# Substitutions in a minibinder against GbsR

The target is GbsR, a MarR-family DNA-binding transcriptional regulator from Flavobacterium.

Target sequence: MNKQQEEKEELIELFGIHFETYYHLPPCAARILGLLIMNARDKGMTFEELVDQGCASKSTISTNINLLLKLGKISYYTKTGDRKKYFLPSPPNERIQNHLKFIESEKNMLNRVKSYELTYPAEDKAHTAFVVNALNTYMNYLSKFESILTECMKEESLSKDEF

Starting binder: NEEGLSKTQLKPLRKLKYLRKYFSLRGNEPMVEMATKSIEKIENGELDDEQALEAMKMMMYML

In silico complex, binder last:
């Protein structure tokens, strides 16, 4: 096996571990996503090609493709006159936008919890103040992620107009 | 070091630096290492314009 192919396989494995560990994807979904990132970014892979390389049953591959579609991690296209779907990773800018949506949703949830705590304060005012401060601290932490990703989008950078 | 880089390479370089900061804040050291290697290759002139763009895109797929 040549050095280029060996390094490619190492990256596919690294991506799989990353998605399992930090996104809690099932092992098969993580492997499919890694395969698509390394092998299919511009051309896509068909279901049959994924079955051949995915080392799992057709039903397992299908289930995990559907999961990845629902999560917005992959998409597909079709060609005129061809009924096959060609799966590929979601575009890079959509991935940033999806993260920003998650951060916004989490901040909204934390604001709802904060409102509840202020509406129904504990008898011990120090307890309410502690909880509200913890919620604010976490929301500030989330705002740091939001700022970084927003600046990444703004740097004369990958926007939907550039794809 | 952005000295001597084409405009085509400055954009992916800056995005890679933001992504490194993001993964560092998340405590994702493997992705920090991957971003760091790509940044160093761009700054050392080891990548052409297309390779720099691909390195940035690869890191974005990890989101």

All structures and effects reported here are computed predictions, not measurements.

## K21M and M34L

Binder K21, in helix 1, packs against target I148, and M34, in helix 2, against target F15. The mutant ranks lower than the starting design. M21 retains I148, but L34 makes no lasting contact, perhaps because leucine is too short to reach F15.

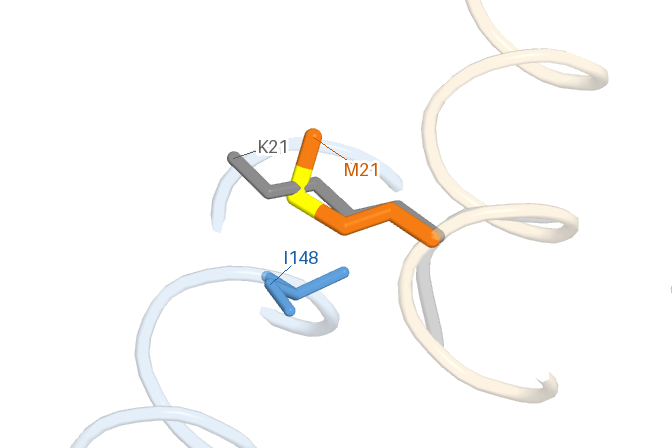
K21M beside target I148, with the old side chain gray, the new one orange and target residues blue, as in every close-up. In every panel, a dashed line is a polar contact in that particular model; the discussion ignores those that don't recur across predictions.

## L19K and M34F

Binder L19, in helix 1, rests on target C152, and M34 on target F15. The pair is predicted to be severely damaging. No reliable binding arrangement emerges; a charge in a nonpolar site or a rigid ring crowding F15 could be responsible.

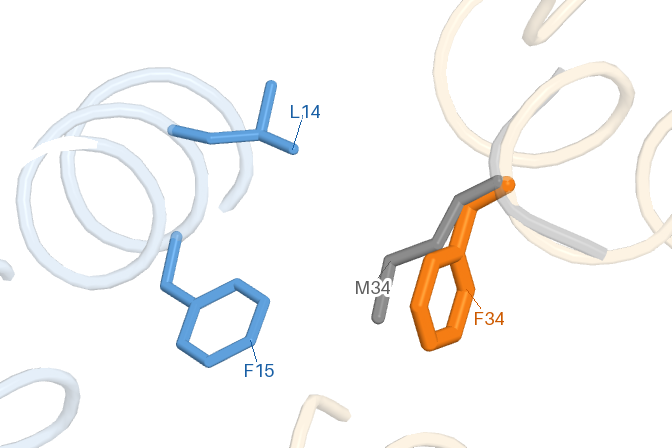
M34F near target L14 and F15, with the mutant overlaid on the earlier pose.

## M31L and M56Q

Binder M31, in helix 2, touches target L14 and H18, while M56, in helix 3, has no stable target contact. This mutant comes out behind. L31 keeps both partners and Q56 gains none, but binder K15 loses its hydrogen bond, and M34 and M62 lose contact with target F15 and F19, respectively. A small shift in seating may be the cause.

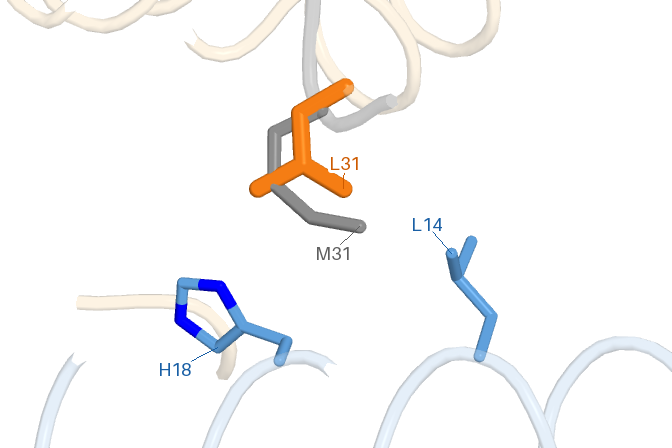
M31L with target L14 and H18.

## Y22F and M62G

Binder Y22, in helix 1, hydrogen-bonds to target H99 and packs against F145 and L149. Binder M62, in helix 3, contacts target F15, H18, F19 and I37, and its backbone bonds to H18 and Y23. The pair is predicted to be tolerated, with no clear gain, so the starting design remains the running best. F22 keeps the packing without the hydrogen bond, and G62 keeps only the backbone bond to H18. The contacts do not explain why these losses cost so little.

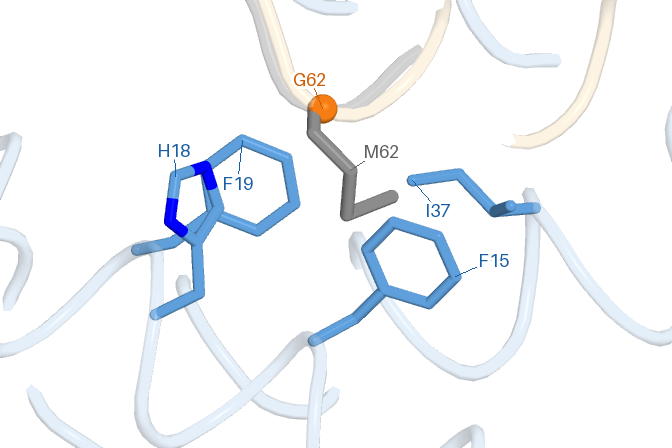
M62G with target F15, H18, F19 and I37.

## K15F and L25V

In helix 1, binder K15 lies against target C152 and hydrogen-bonds to its backbone. Binder L25 packs against target Y141, K144 and F145, with a backbone bond to Y141. The mutant ranks far lower. F15 touches target L149 and C152 but cannot supply the hydrogen bond, and V25 only grazes target Y138. Both ends of this contact stretch probably lose their anchoring.

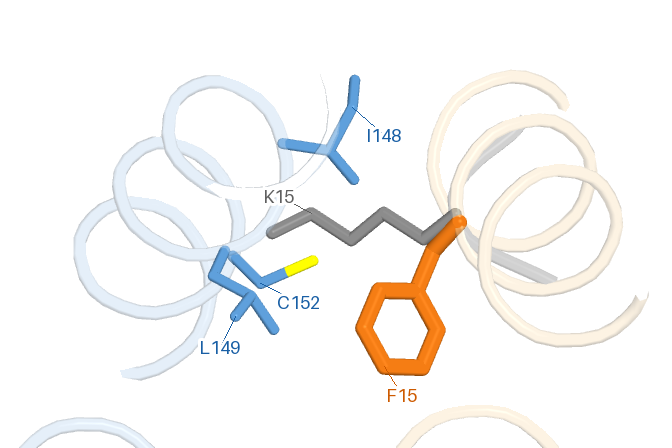
K15F near target I148, L149 and C152, with the old binder overlaid on the new pose.

## Y22F and M62R

Binder Y22 meets target H99, F145 and L149, and M62 occupies the patch around target F15 and F19. The mutant comes out far behind, and its placement is uncertain. Since Y22F was tolerated alongside glycine, arginine is the likely cause, bringing bulk and charge into a largely nonpolar site.

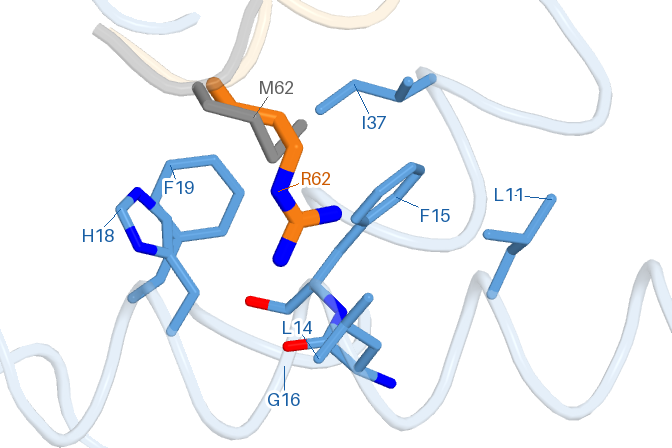
M62R near target F15, H18, F19 and I37, with the mutant overlaid on the earlier pose.

## K15Q and M62R

Binder K15 bonds to the backbone of target C152, and M62 lies among the target's aromatic rings. These substitutions are predicted to be severely damaging. Again the model cannot place the binder with confidence. M62R may suffice to explain this, leaving the effect of K15Q unknown.

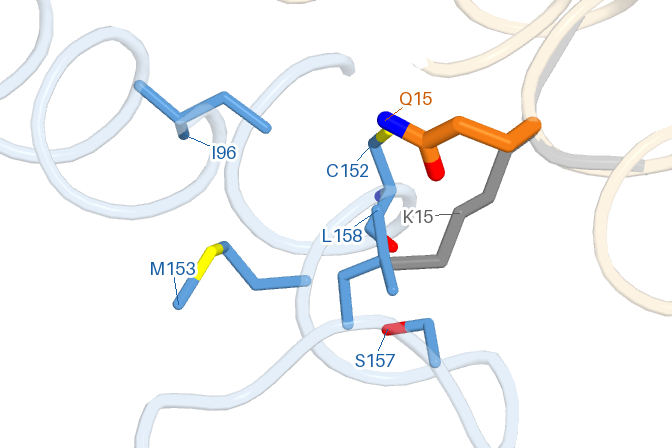
K15Q near target C152, M153 and S157, with the mutant overlaid on the earlier pose.

## L25K and L63K

Binder L25 sits against target Y141, K144 and F145. The C-terminal L63 touches target I96 and makes backbone bonds to Y23, K73 and H99. The mutant ranks much lower and has no dependable pose. Either lysine could be at fault, as each puts a positive charge on hydrophobic surface near basic target residues.

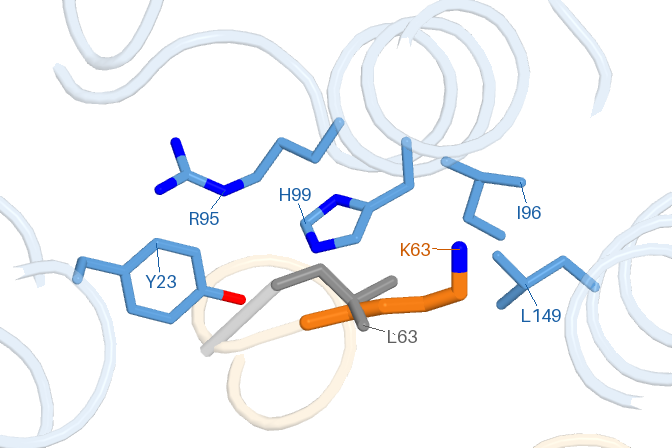
L63K near target R95, I96, H99 and L149, with the mutant overlaid on the earlier pose.

## K11I and Y18L

In helix 1, binder K11 touches target S157, and Y18 spans target I148, E151, C152 and E155. The pair is predicted to be advantageous and becomes the running best. I11 packs against target E156 and L158, L18 keeps all of the tyrosine's partners but E155, and binder R14 gains a salt bridge to target E156. The smaller nonpolar side chains may let the target's C-terminal tail settle against the helix, though their contributions are not separable.

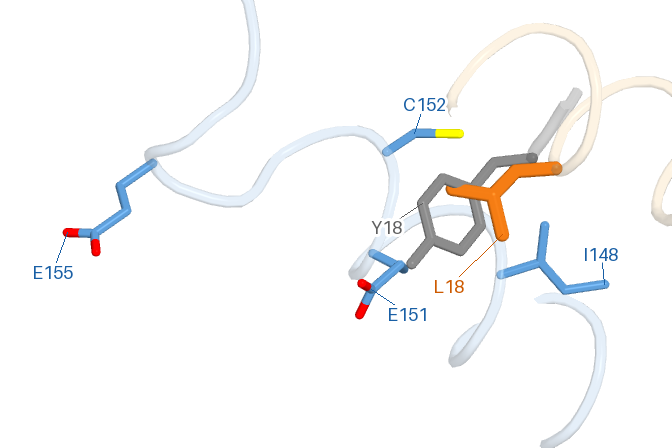
Y18L with target I148, E151, C152 and E155.

## Y22L and M62I

In the running best, binder Y22 packs against target F145 and L149, and M62 against target F15, H18, F19 and I37. The mutant comes out behind. L22 adds target I148, which binder L18 loses, while I62 gives up packing with H18 and I37 and the backbone bond to Y23. Because even glycine was tolerated at 62, the lost ring at 22 or isoleucine's branched shape is a likelier reason than reduced packing.

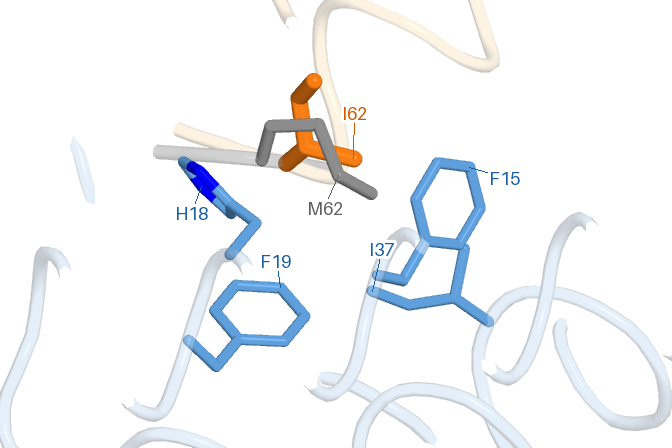
M62I with target F15, H18, F19 and I37.

## Y22F and L63F

Binder Y22 and L63 both touch target L149, with Y22 also on F145 and L63 on I96. This mutant ranks higher and is carried forward as the running best. F22 adds packing against target H99, and F63 adds R95 and H99, although its backbone bond to H99 disappears. Binder R26 also reaches target Y22. The two rings plausibly fill the space around H99 more completely.

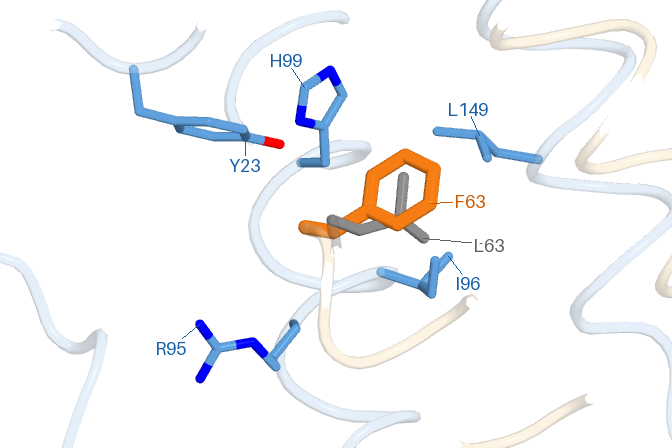
L63F with target Y23, R95, I96, H99 and L149.

## M60I and Y61M

In helix 3, binder M60 contacts target P92, N93 and I96. Binder Y61 covers target I37, R41, P89 and P92, with a backbone bond to R95. The prediction puts this mutant far behind. I60 loses N93, and M61 trades R41 for packing against R95. These modest changes do not fully explain so large a drop.

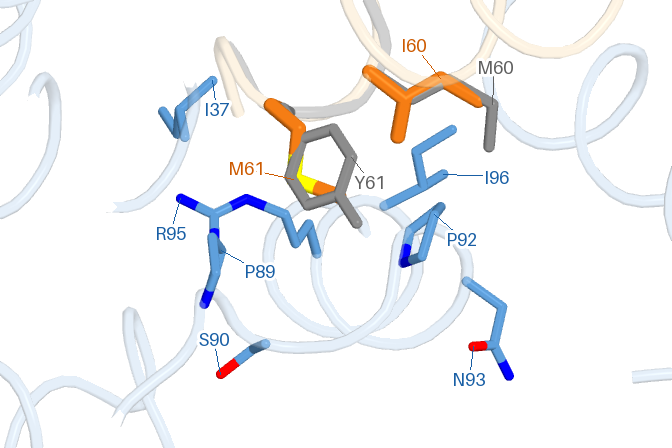
Y61M and M60I with target I37, P89, P92, N93, R95 and I96.

## R14F and M60I

Binder R14 forms the salt bridge to target E156, and M60 lies across target P92, N93 and I96. The substitutions are predicted to be strongly damaging. F14 touches target E151, S157 and L158, but the salt bridge is gone and binder I11 leaves E156. I60 again misses N93, suggesting that a shorter, β-branched side chain fits poorly here.

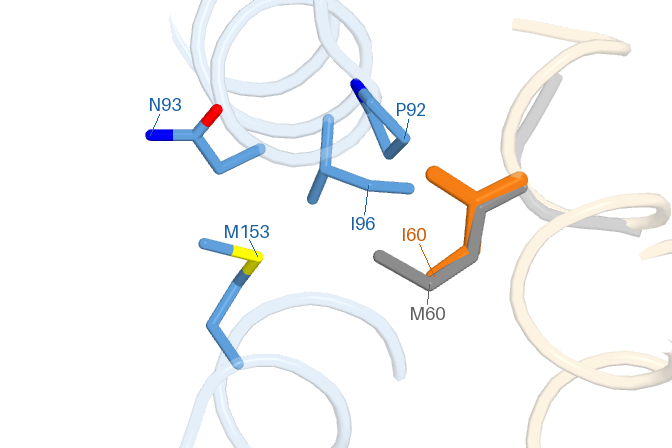
M60I with target P92, N93, I96 and M153.

## P30I and F63L

Binder P30, in helix 2, only brushes target L14, while F63 packs against target R95, I96, H99 and L149. The mutant ranks lower. I30 now packs against L14, but binder M31 loses it. L63 gives up packing with R95 and H99, and binder F22 also leaves H99, so removing the ring probably loosens this site.

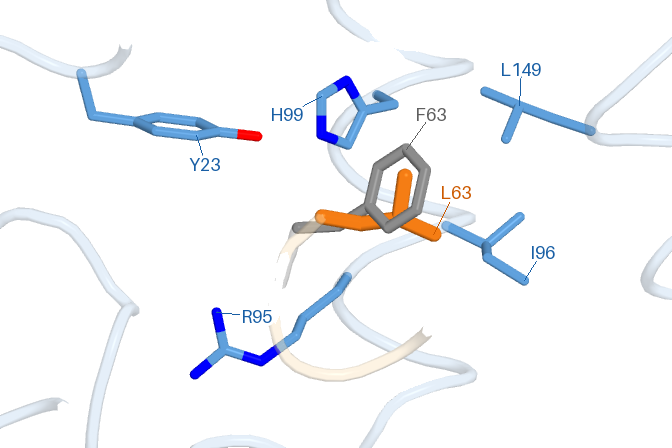
F63L with target Y23, R95, I96, H99 and L149.

## R26K and F63L

Binder R26, in helix 1, lies against target Y22 and F145, and F63 sits beside target H99. This pair also comes out behind. K26 keeps only F145, and neither L63 nor binder F22 touches H99. The repeated pattern supports phenylalanine at 63, although neither reversion is tested alone.

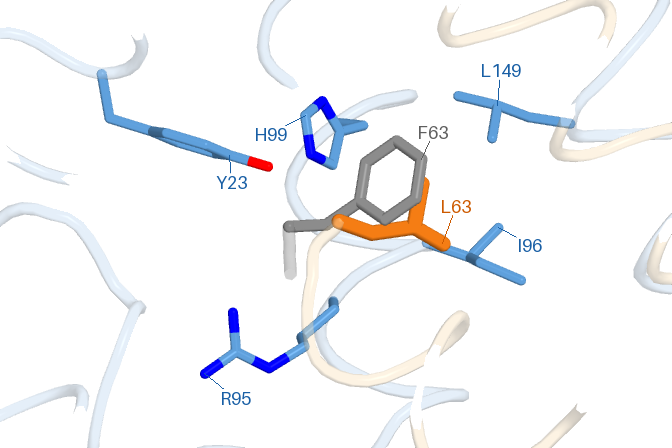
F63L among target Y23, R95, I96, H99 and L149.

## R14F and Y61M

Binder R14 pairs with target E156, and Y61 reaches target R41. The mutant ranks lower. Both contacts vanish, and F14 touches only target E151. The drop is smaller than in either mutant containing M60I, which suggests that M60I is the costliest of these three substitutions.

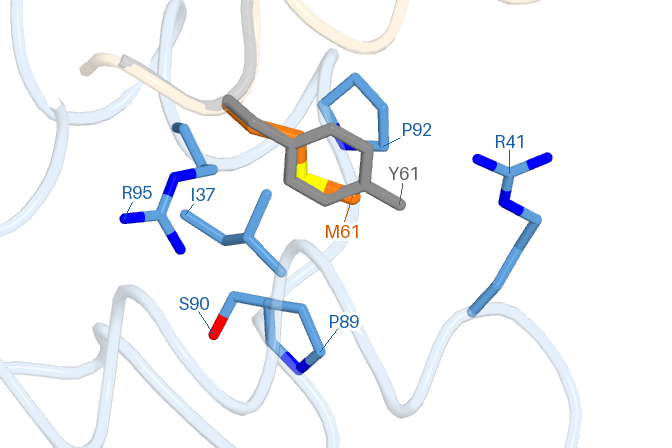
Y61M with target I37, R41, P89, P92 and R95.

## Final design

The best design carries K11I, Y18L, Y22F and L63F. It ranks far higher than the start, with a confidently predicted interface.

Final binder: NEEGLSKTQLIPLRKLKLLRKFFSLRGNEPMVEMATKSIEKIENGELDDEQALEAMKMMMYMF

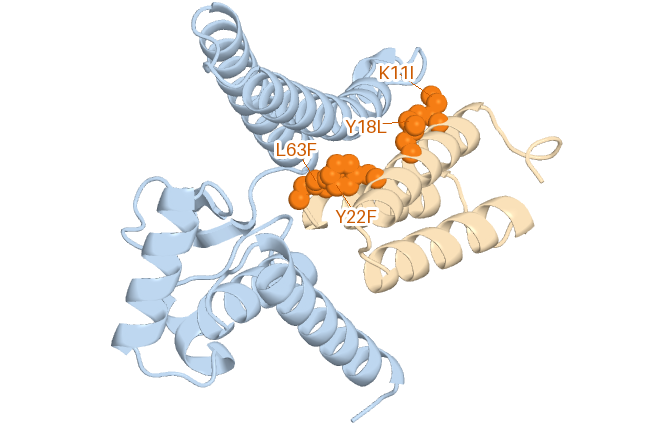
The final complex, with the target pale blue, the binder pale orange and side chains that differ from the start as orange spheres.

## What the target favors

Along binder helix 1, the predictions favor nonpolar side chains facing the target's C-terminal helix and tail: I11, L18, L19 and L25. They also favor keeping R14 for its salt bridge to target E156 and K15 for its hydrogen bond to target C152. Phenylalanines at binder positions 22 and 63 appear to work together around target H99 and L149.

Long, flexible methionines are preferred at binder positions 31, 34 and especially 60, with tyrosine at 61 reaching target R41. Position 62 tolerates methionine or, alongside Y22F, glycine.

The predictions argue against positive charge at binder positions 19, 25, 62 and 63, most clearly at 62, and against β-branched residues at 25 and 60. Because every mutant pairs two substitutions, these preferences for single positions remain inferences.